The target is a bacterial SHSP domain-containing protein.

Target sequence: MRYRRVSYRFAEVASRSEVRLFGDPWAPPRVVIARPQWRPPADLSETPDAFVVKVELPGVPEDDIDITLYHDALVVEGVRRCECPADARYHAAEIRYGPYRLEVSLPSEIDCQAVAAQYQGGFLSVTLPKVERSRP

Starting nanobody, numbered sequentially along the chain: EVQLAESGGGLVEPGGSLRLSCAASGRRFSIYTMGWGRQAPGKQRELVATIEPDGYTNYVDSVKGRFTISRDNAKNTVYLQMNSLKPEDTAVYYCNARQIPINGPNAESWGQGTQVTVSS

All structures and binding effects here come from a computer model's assessment of the interface, and none are measured.

## Trial 1: Tyr56

What does p.Tyr56Asp do in CDR2, where the binder's tyrosine rests against His71 in a target loop?

Predicted affinity is lower. Asp56 finds no stable partner, the binder shifts, and its Arg28 and Glu52 each lose a hydrogen bond to the target backbone. The aromatic ring may help hold CDR2 in place. The starting design remains the reference, the best design so far.

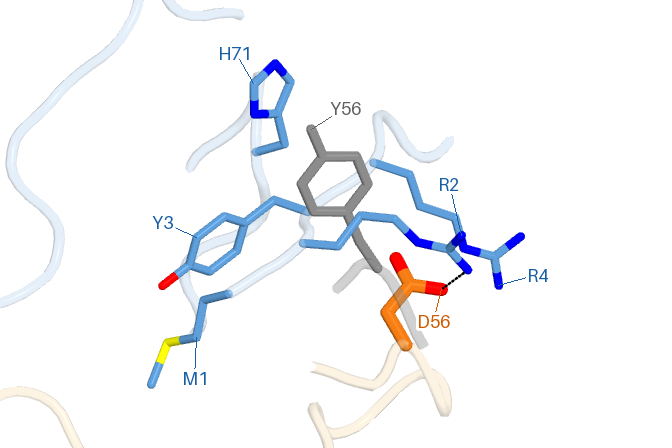
The p.Tyr56Asp site near target Met1 to Arg4 and His71, with the old side chain gray, the new one orange and target residues blue. These views use one predicted model apiece and draw its polar contacts as dashes; the discussion ignores those that don't recur across predictions.

## Trial 2: Asp54

The binder's Asp54, also in CDR2, touches target Arg2 and Tyr70. How does p.Asp54Trp fare?

Predicted binding is much weaker. The model cannot place this variant reliably, so its contacts are unknown. A large, mostly nonpolar ring may be a poor substitute for a small acid here.

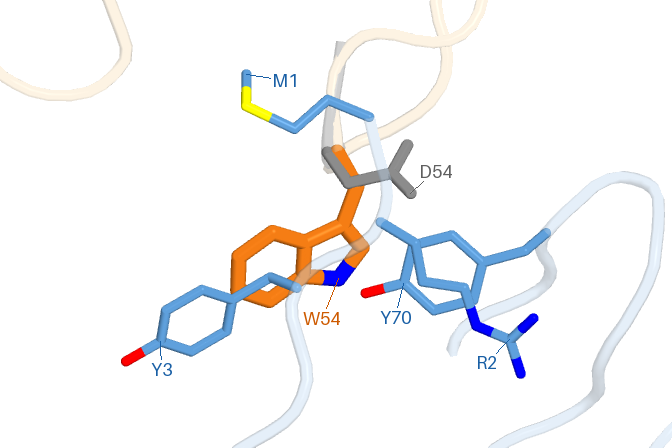
The p.Asp54Trp variant laid onto the reference pose, beside target Arg2 and Tyr70.

## Trial 3: Asp54

What happens with p.Asp54Leu, an aliphatic side chain at the same contact with target Arg2 and Tyr70?

It is expected to reduce affinity, and the pose is again uncertain. Leucine is much smaller than tryptophan, so loss of polarity may matter as well as bulk.

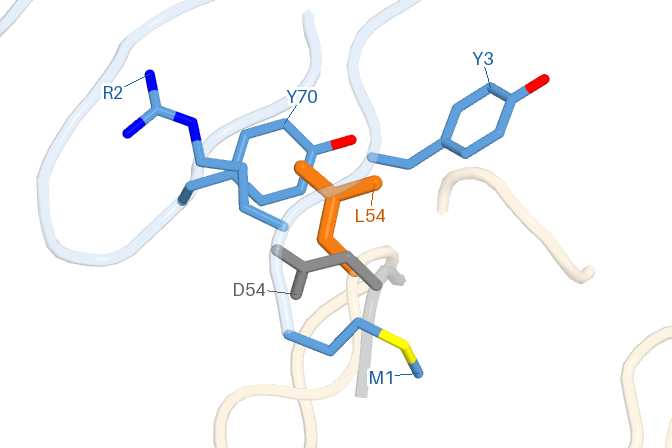
The p.Asp54Leu variant laid onto the reference pose, near target Arg2 and Tyr70.

## Trial 4: Glu52

In CDR2, the binder's Glu52 contacts target Tyr70 and His71, hydrogen bonding to the histidine's side chain and backbone. What is the effect of p.Glu52Tyr?

Predicted affinity is higher, and this becomes the reference. Tyr52 lies across target Leu69, Tyr70, His71 and Cys112, while binder Asp54 picks up a hydrogen bond to His71. Binder Ile100 and Ile102 lose touch with target Leu69 and Tyr119, respectively. The ring probably compensates by covering a broader, partly hydrophobic patch.

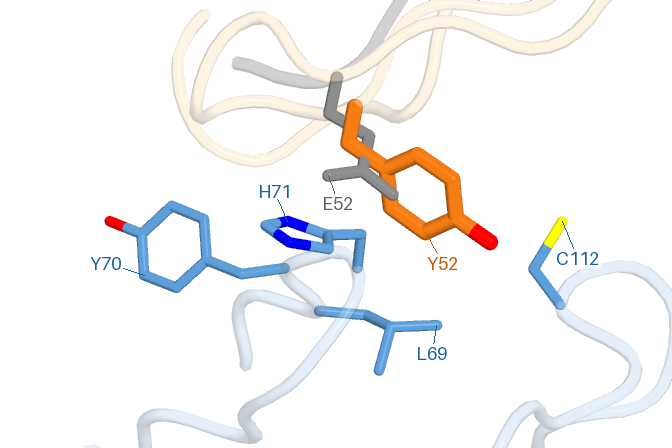
The p.Glu52Tyr site with target Leu69, Tyr70, His71 and Cys112.

## Trial 5: Ile102

What comes of p.Ile102Trp in CDR3, where the binder's isoleucine sits against target Glu62, Ile65 and Ile67?

The mutation is predicted to be severely damaging, and no reliable pose emerges. A site that suits a compact, branched side chain may have no room for an indole.

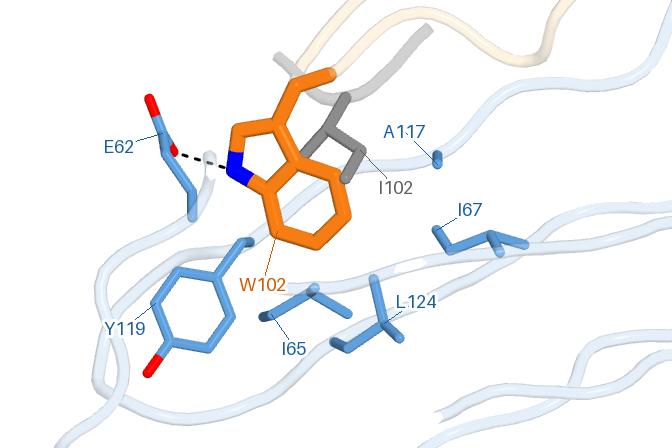
The p.Ile102Trp site among target Glu62, Ile65, Ile67, Ala117, Tyr119 and Leu124.

## Trial 6: Tyr56

How does p.Tyr56Leu compare with the binder's aromatic contact to target His71?

It is far inferior by the score. Leu56 still reaches His71, but binder Tyr52 loses target Leu69 and Tyr70, and binder Pro53 also loses Leu69. As with aspartate, the effects spread, suggesting that Tyr56 supports its CDR2 neighbors.

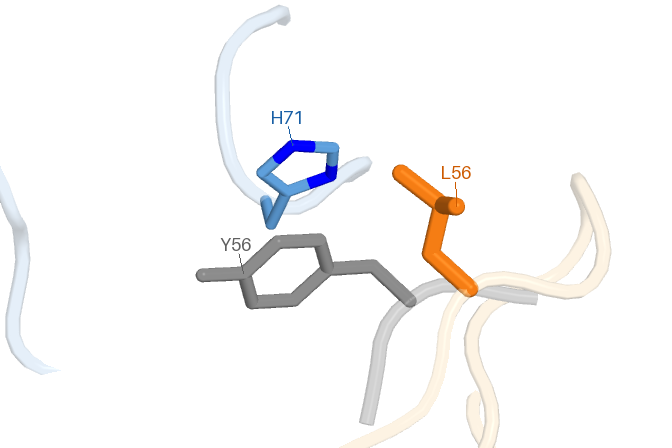
The p.Tyr56Leu site next to target His71.

## Trial 7: Asp54

The binder's Asp54 now touches target Tyr70, hydrogen bonds to His71 and lies near the similarly charged Asp72. What does p.Asp54Phe do?

Predicted affinity is much lower, with no dependable pose. Phenylalanine removes any charge repulsion but cannot make the side-chain hydrogen bond, which fits a preference for polarity here.

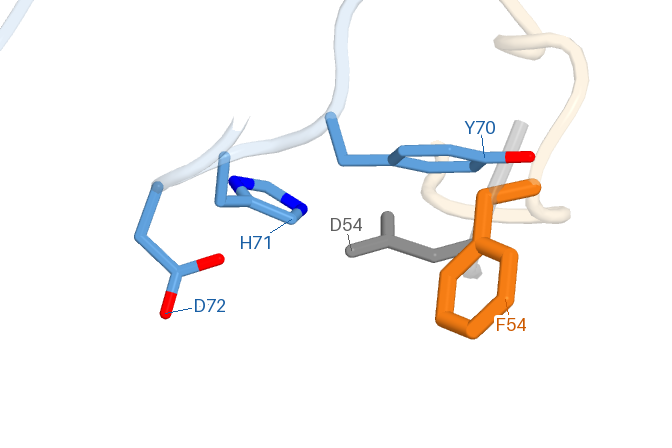
The p.Asp54Phe site with target Tyr70, His71 and Asp72.

## Trial 8: Pro53 and Tyr56

The binder's Pro53 lies along target strand residues Thr68, Leu69 and Tyr70, and its Tyr56 meets target His71. How does p.Pro53Val + p.Tyr56Leu perform?

The pair is expected to reduce affinity sharply. Val53 keeps Thr68 and Tyr70, and Leu56 keeps His71, but binder Tyr52 again loses Leu69 and Tyr70. Since p.Tyr56Leu alone causes a large drop, valine's own effect is unclear.

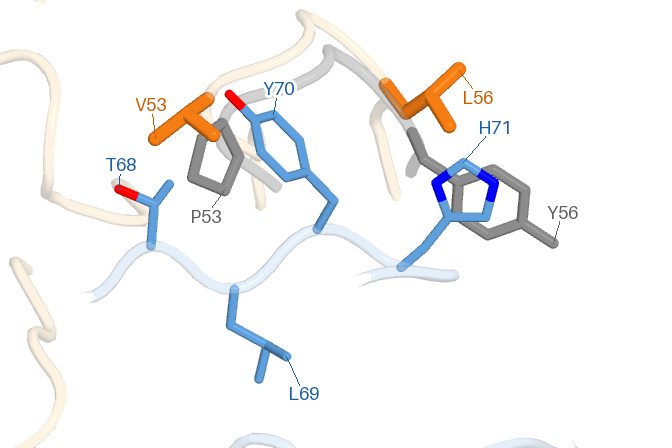
The p.Pro53Val + p.Tyr56Leu sites with target Thr68 to His71.

## Trial 9: Pro101

What follows from p.Pro101Leu in CDR3, where the binder's proline contacts target Ala116 and forms a backbone hydrogen bond with Ala117?

Predicted binding is weaker. Leu101 only grazes Ala117, and binder Arg98 loses its hydrogen bond to target Gln113, although binder Ile102 gains target Tyr119 and Leu124. Proline's rigidity probably keeps the loop aligned with this target strand.

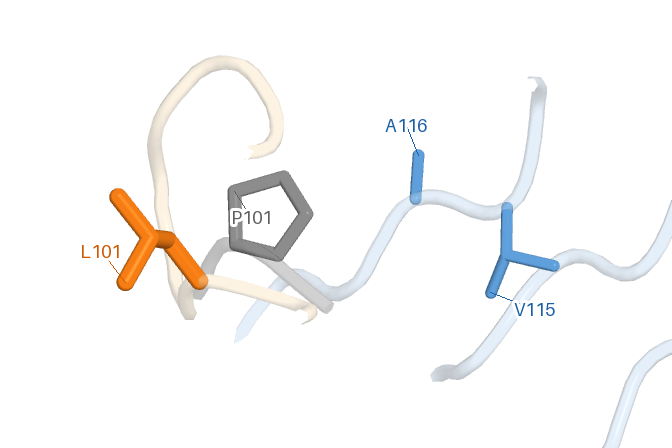
The p.Pro101Leu site beside target Val115 and Ala116.

## Trial 10: Tyr56 and Glu108

The binder's Tyr56 touches target His71, while Glu108 in CDR3 has no lasting contact. What is the result of p.Tyr56Leu + p.Glu108Leu?

This variant is inferior by the score. In a shifted pose, Leu56 meets target Tyr70 and Leu108 meets target Gln113, while binder Tyr52 leaves His71 and Cys112. The drop is smaller than with p.Tyr56Leu alone, so Leu108 may partly compensate.

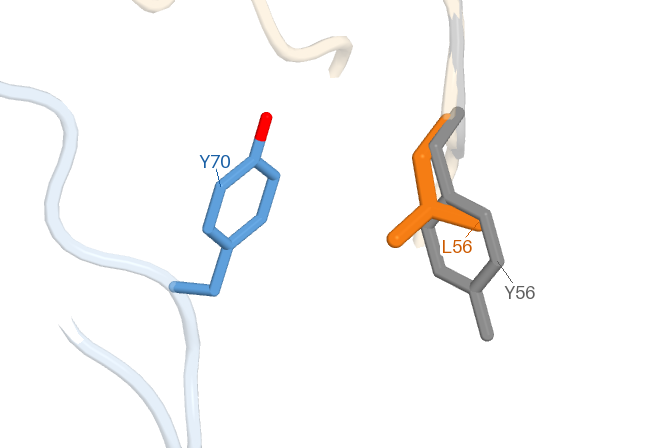
The p.Tyr56Leu site near target Tyr70, with the old binder laid onto the new pose.

## Trial 11: Arg98 and Pro101

In CDR3, binder Arg98 touches target Gln113 and hydrogen bonds to its backbone, while Pro101 engages target Ala116 and Ala117. Where does p.Arg98Lys + p.Pro101Leu lead?

Predicted affinity is lower. Lys98 touches Gln113 without the hydrogen bond, and Leu101 hardly reaches Ala117. Because p.Pro101Leu alone also breaks that bond and lowers predicted affinity, lysine cannot be assigned the blame.

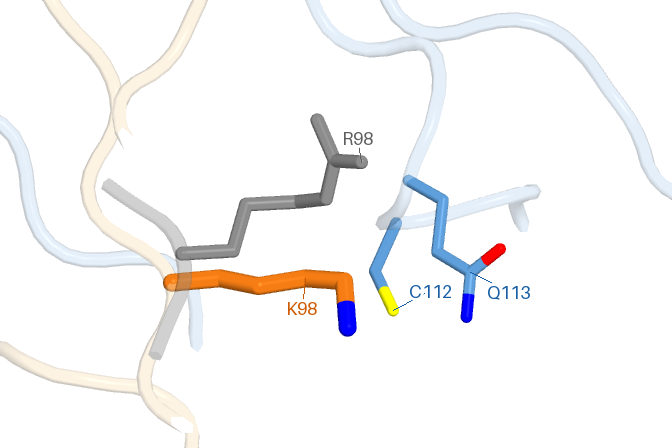
The p.Arg98Lys site with target Cys112 and Gln113.

## Trial 12: Pro105

The binder's Pro105, in CDR3, makes no persistent contact with the target. What does p.Pro105Asp change?

It is predicted to be advantageous and joins Tyr52 in the reference. Binder Ile100 regains target Leu69, and binder Ile31 moves from target Thr68 to Asp66. Asp105 itself sits near the similarly charged target Glu62, so its own contacts do not explain the gain. A change in loop shape is one possibility.

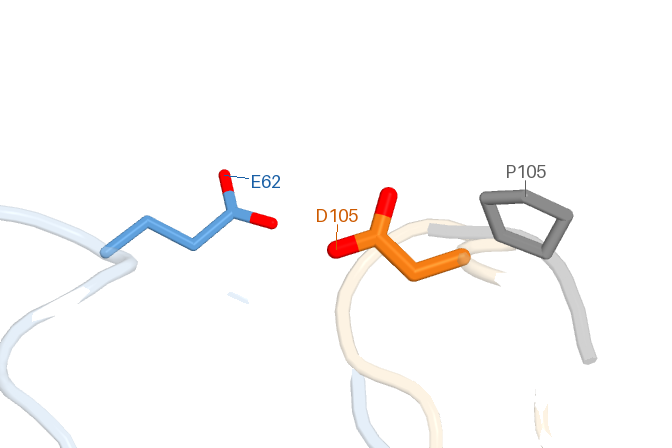
The p.Pro105Asp site near target Glu62, with the old binder laid onto the new pose.

## Trial 13: Asp54 and Pro101

What about p.Asp54Tyr + p.Pro101Leu, which alters binder residues contacting target Tyr70 and His71 at one site and Ala116 and Ala117 at the other?

Predicted binding is far weaker, and the model finds no convincing pose. Earlier results cast doubt on both an aromatic at binder position 54 and leucine at 101, but their shares cannot be separated here.

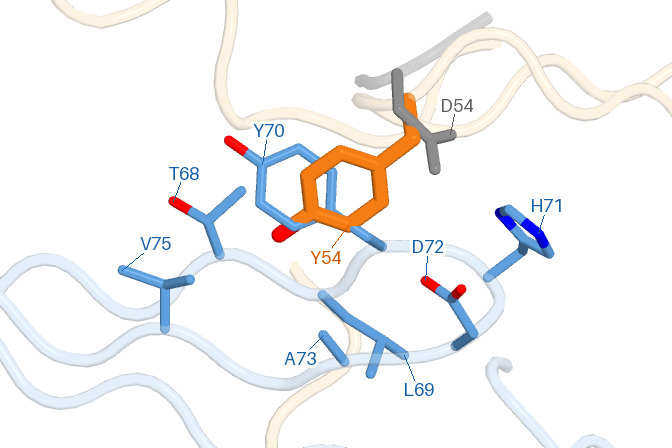
The p.Asp54Tyr site laid onto the reference pose, with target Thr68 to Ala73 and Val75.

## Trial 14: Ser30 and Asp54

The binder's Ser30 in CDR1 brushes target Thr68, and its Asp54 touches target Tyr70 and hydrogen bonds to His71. How does p.Ser30Gly + p.Asp54Glu do?

The pair is expected to enhance affinity, and both mutations enter the reference. Gly30 remains marginal to the interface. Glu54 keeps its predecessor's contacts and adds a hydrogen bond to the His71 backbone, despite staying near target Asp72. The longer acid's reach is a plausible cause, though neither mutation is tested alone.

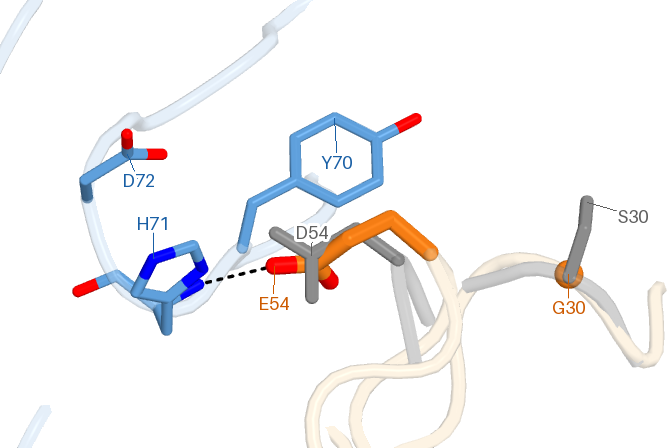
The p.Ser30Gly + p.Asp54Glu variant with target Tyr70, His71 and Asp72.

## Trial 15: Gly30

What does p.Gly30Thr do at a binder position that only skims target Thr68?

The mutation is predicted to be tolerated, with essentially no change, and the reference keeps glycine. Thr30 makes equally little contact, suggesting that this position contributes little directly.

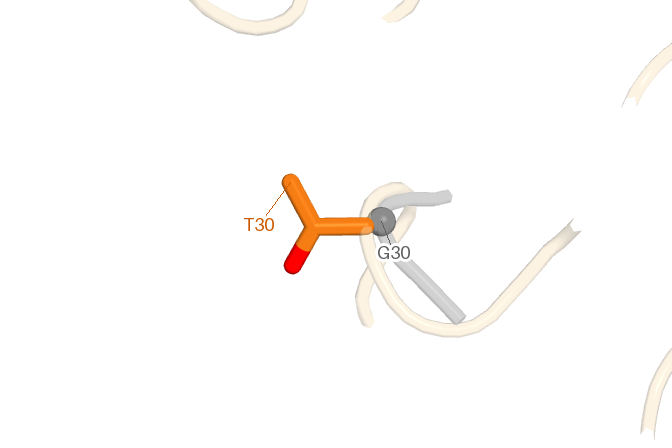
The p.Gly30Thr site, with no target residue close enough to be drawn.

## Trial 16: Arg27

The binder's Arg27, in CDR1, forms a salt bridge with target Asp66. What is the effect of p.Arg27Ser?

Predicted affinity is about the same, so the reference keeps arginine. Ser27 has no stable contact, binder Arg28 loses its salt bridge to target Glu77, and binder Tyr52 gains target Cys112. Arg28 still pairs with Asp66, which may make Arg27 dispensable.

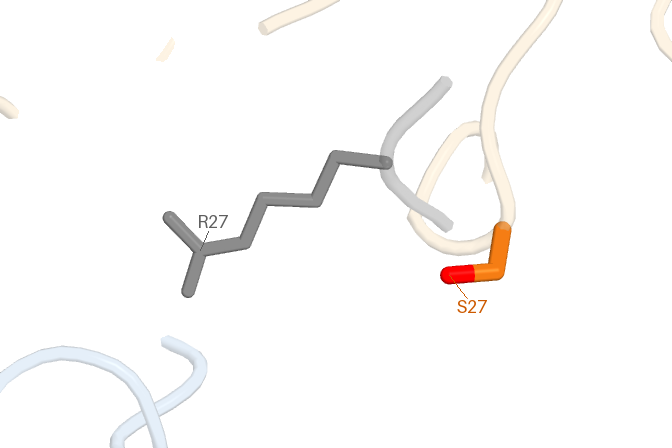
The p.Arg27Ser site, with the old binder laid onto the new pose and no target residue close enough to be drawn.

## What this target wants from a binder

The best design, from trial 14, carries p.Ser30Gly + p.Glu52Tyr + p.Asp54Glu + p.Pro105Asp. Its interface is modelled with confidence, and its predicted affinity is far higher than at the start.

Final sequence: EVQLAESGGGLVEPGGSLRLSCAASGRRFGIYTMGWGRQAPGKQRELVATIYPEGYTNYVDSVKGRFTISRDNAKNTVYLQMNSLKPEDTAVYYCNARQIPINGDNAESWGQGTQVTVSS

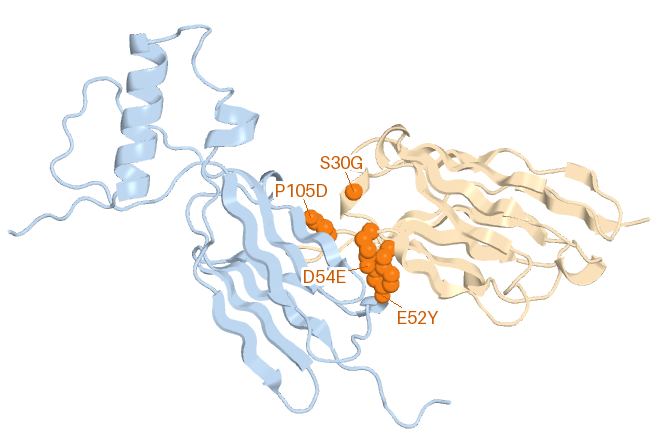
The final complex, with the target pale blue, the binder pale orange and side chains that differ from the start as orange spheres.

In CDR2, the predictions favor tyrosine at binder position 52 to cover target Leu69 to His71, an acid at 54 to hydrogen bond with His71, and tyrosine at 56 alongside them.

In CDR3, they favor rigid Pro101 against the target's Ala116 and Ala117, and compact, hydrophobic Ile102 against its Ile65 and Ile67. Binder Ile100 adds hydrophobic packing and Asn103 hydrogen bonds to target Glu62, Ala117 and Tyr119, though neither is varied. Aspartate is preferred to proline at binder position 105, for unclear reasons.

CDR1 supplies positive charge for target Asp66 and Glu77, but binder positions 27 and 30 accept the small polar replacements tried. The predictions argue against aromatics or leucine at binder position 54, aspartate or leucine at 56, leucine at 101 and tryptophan at 102.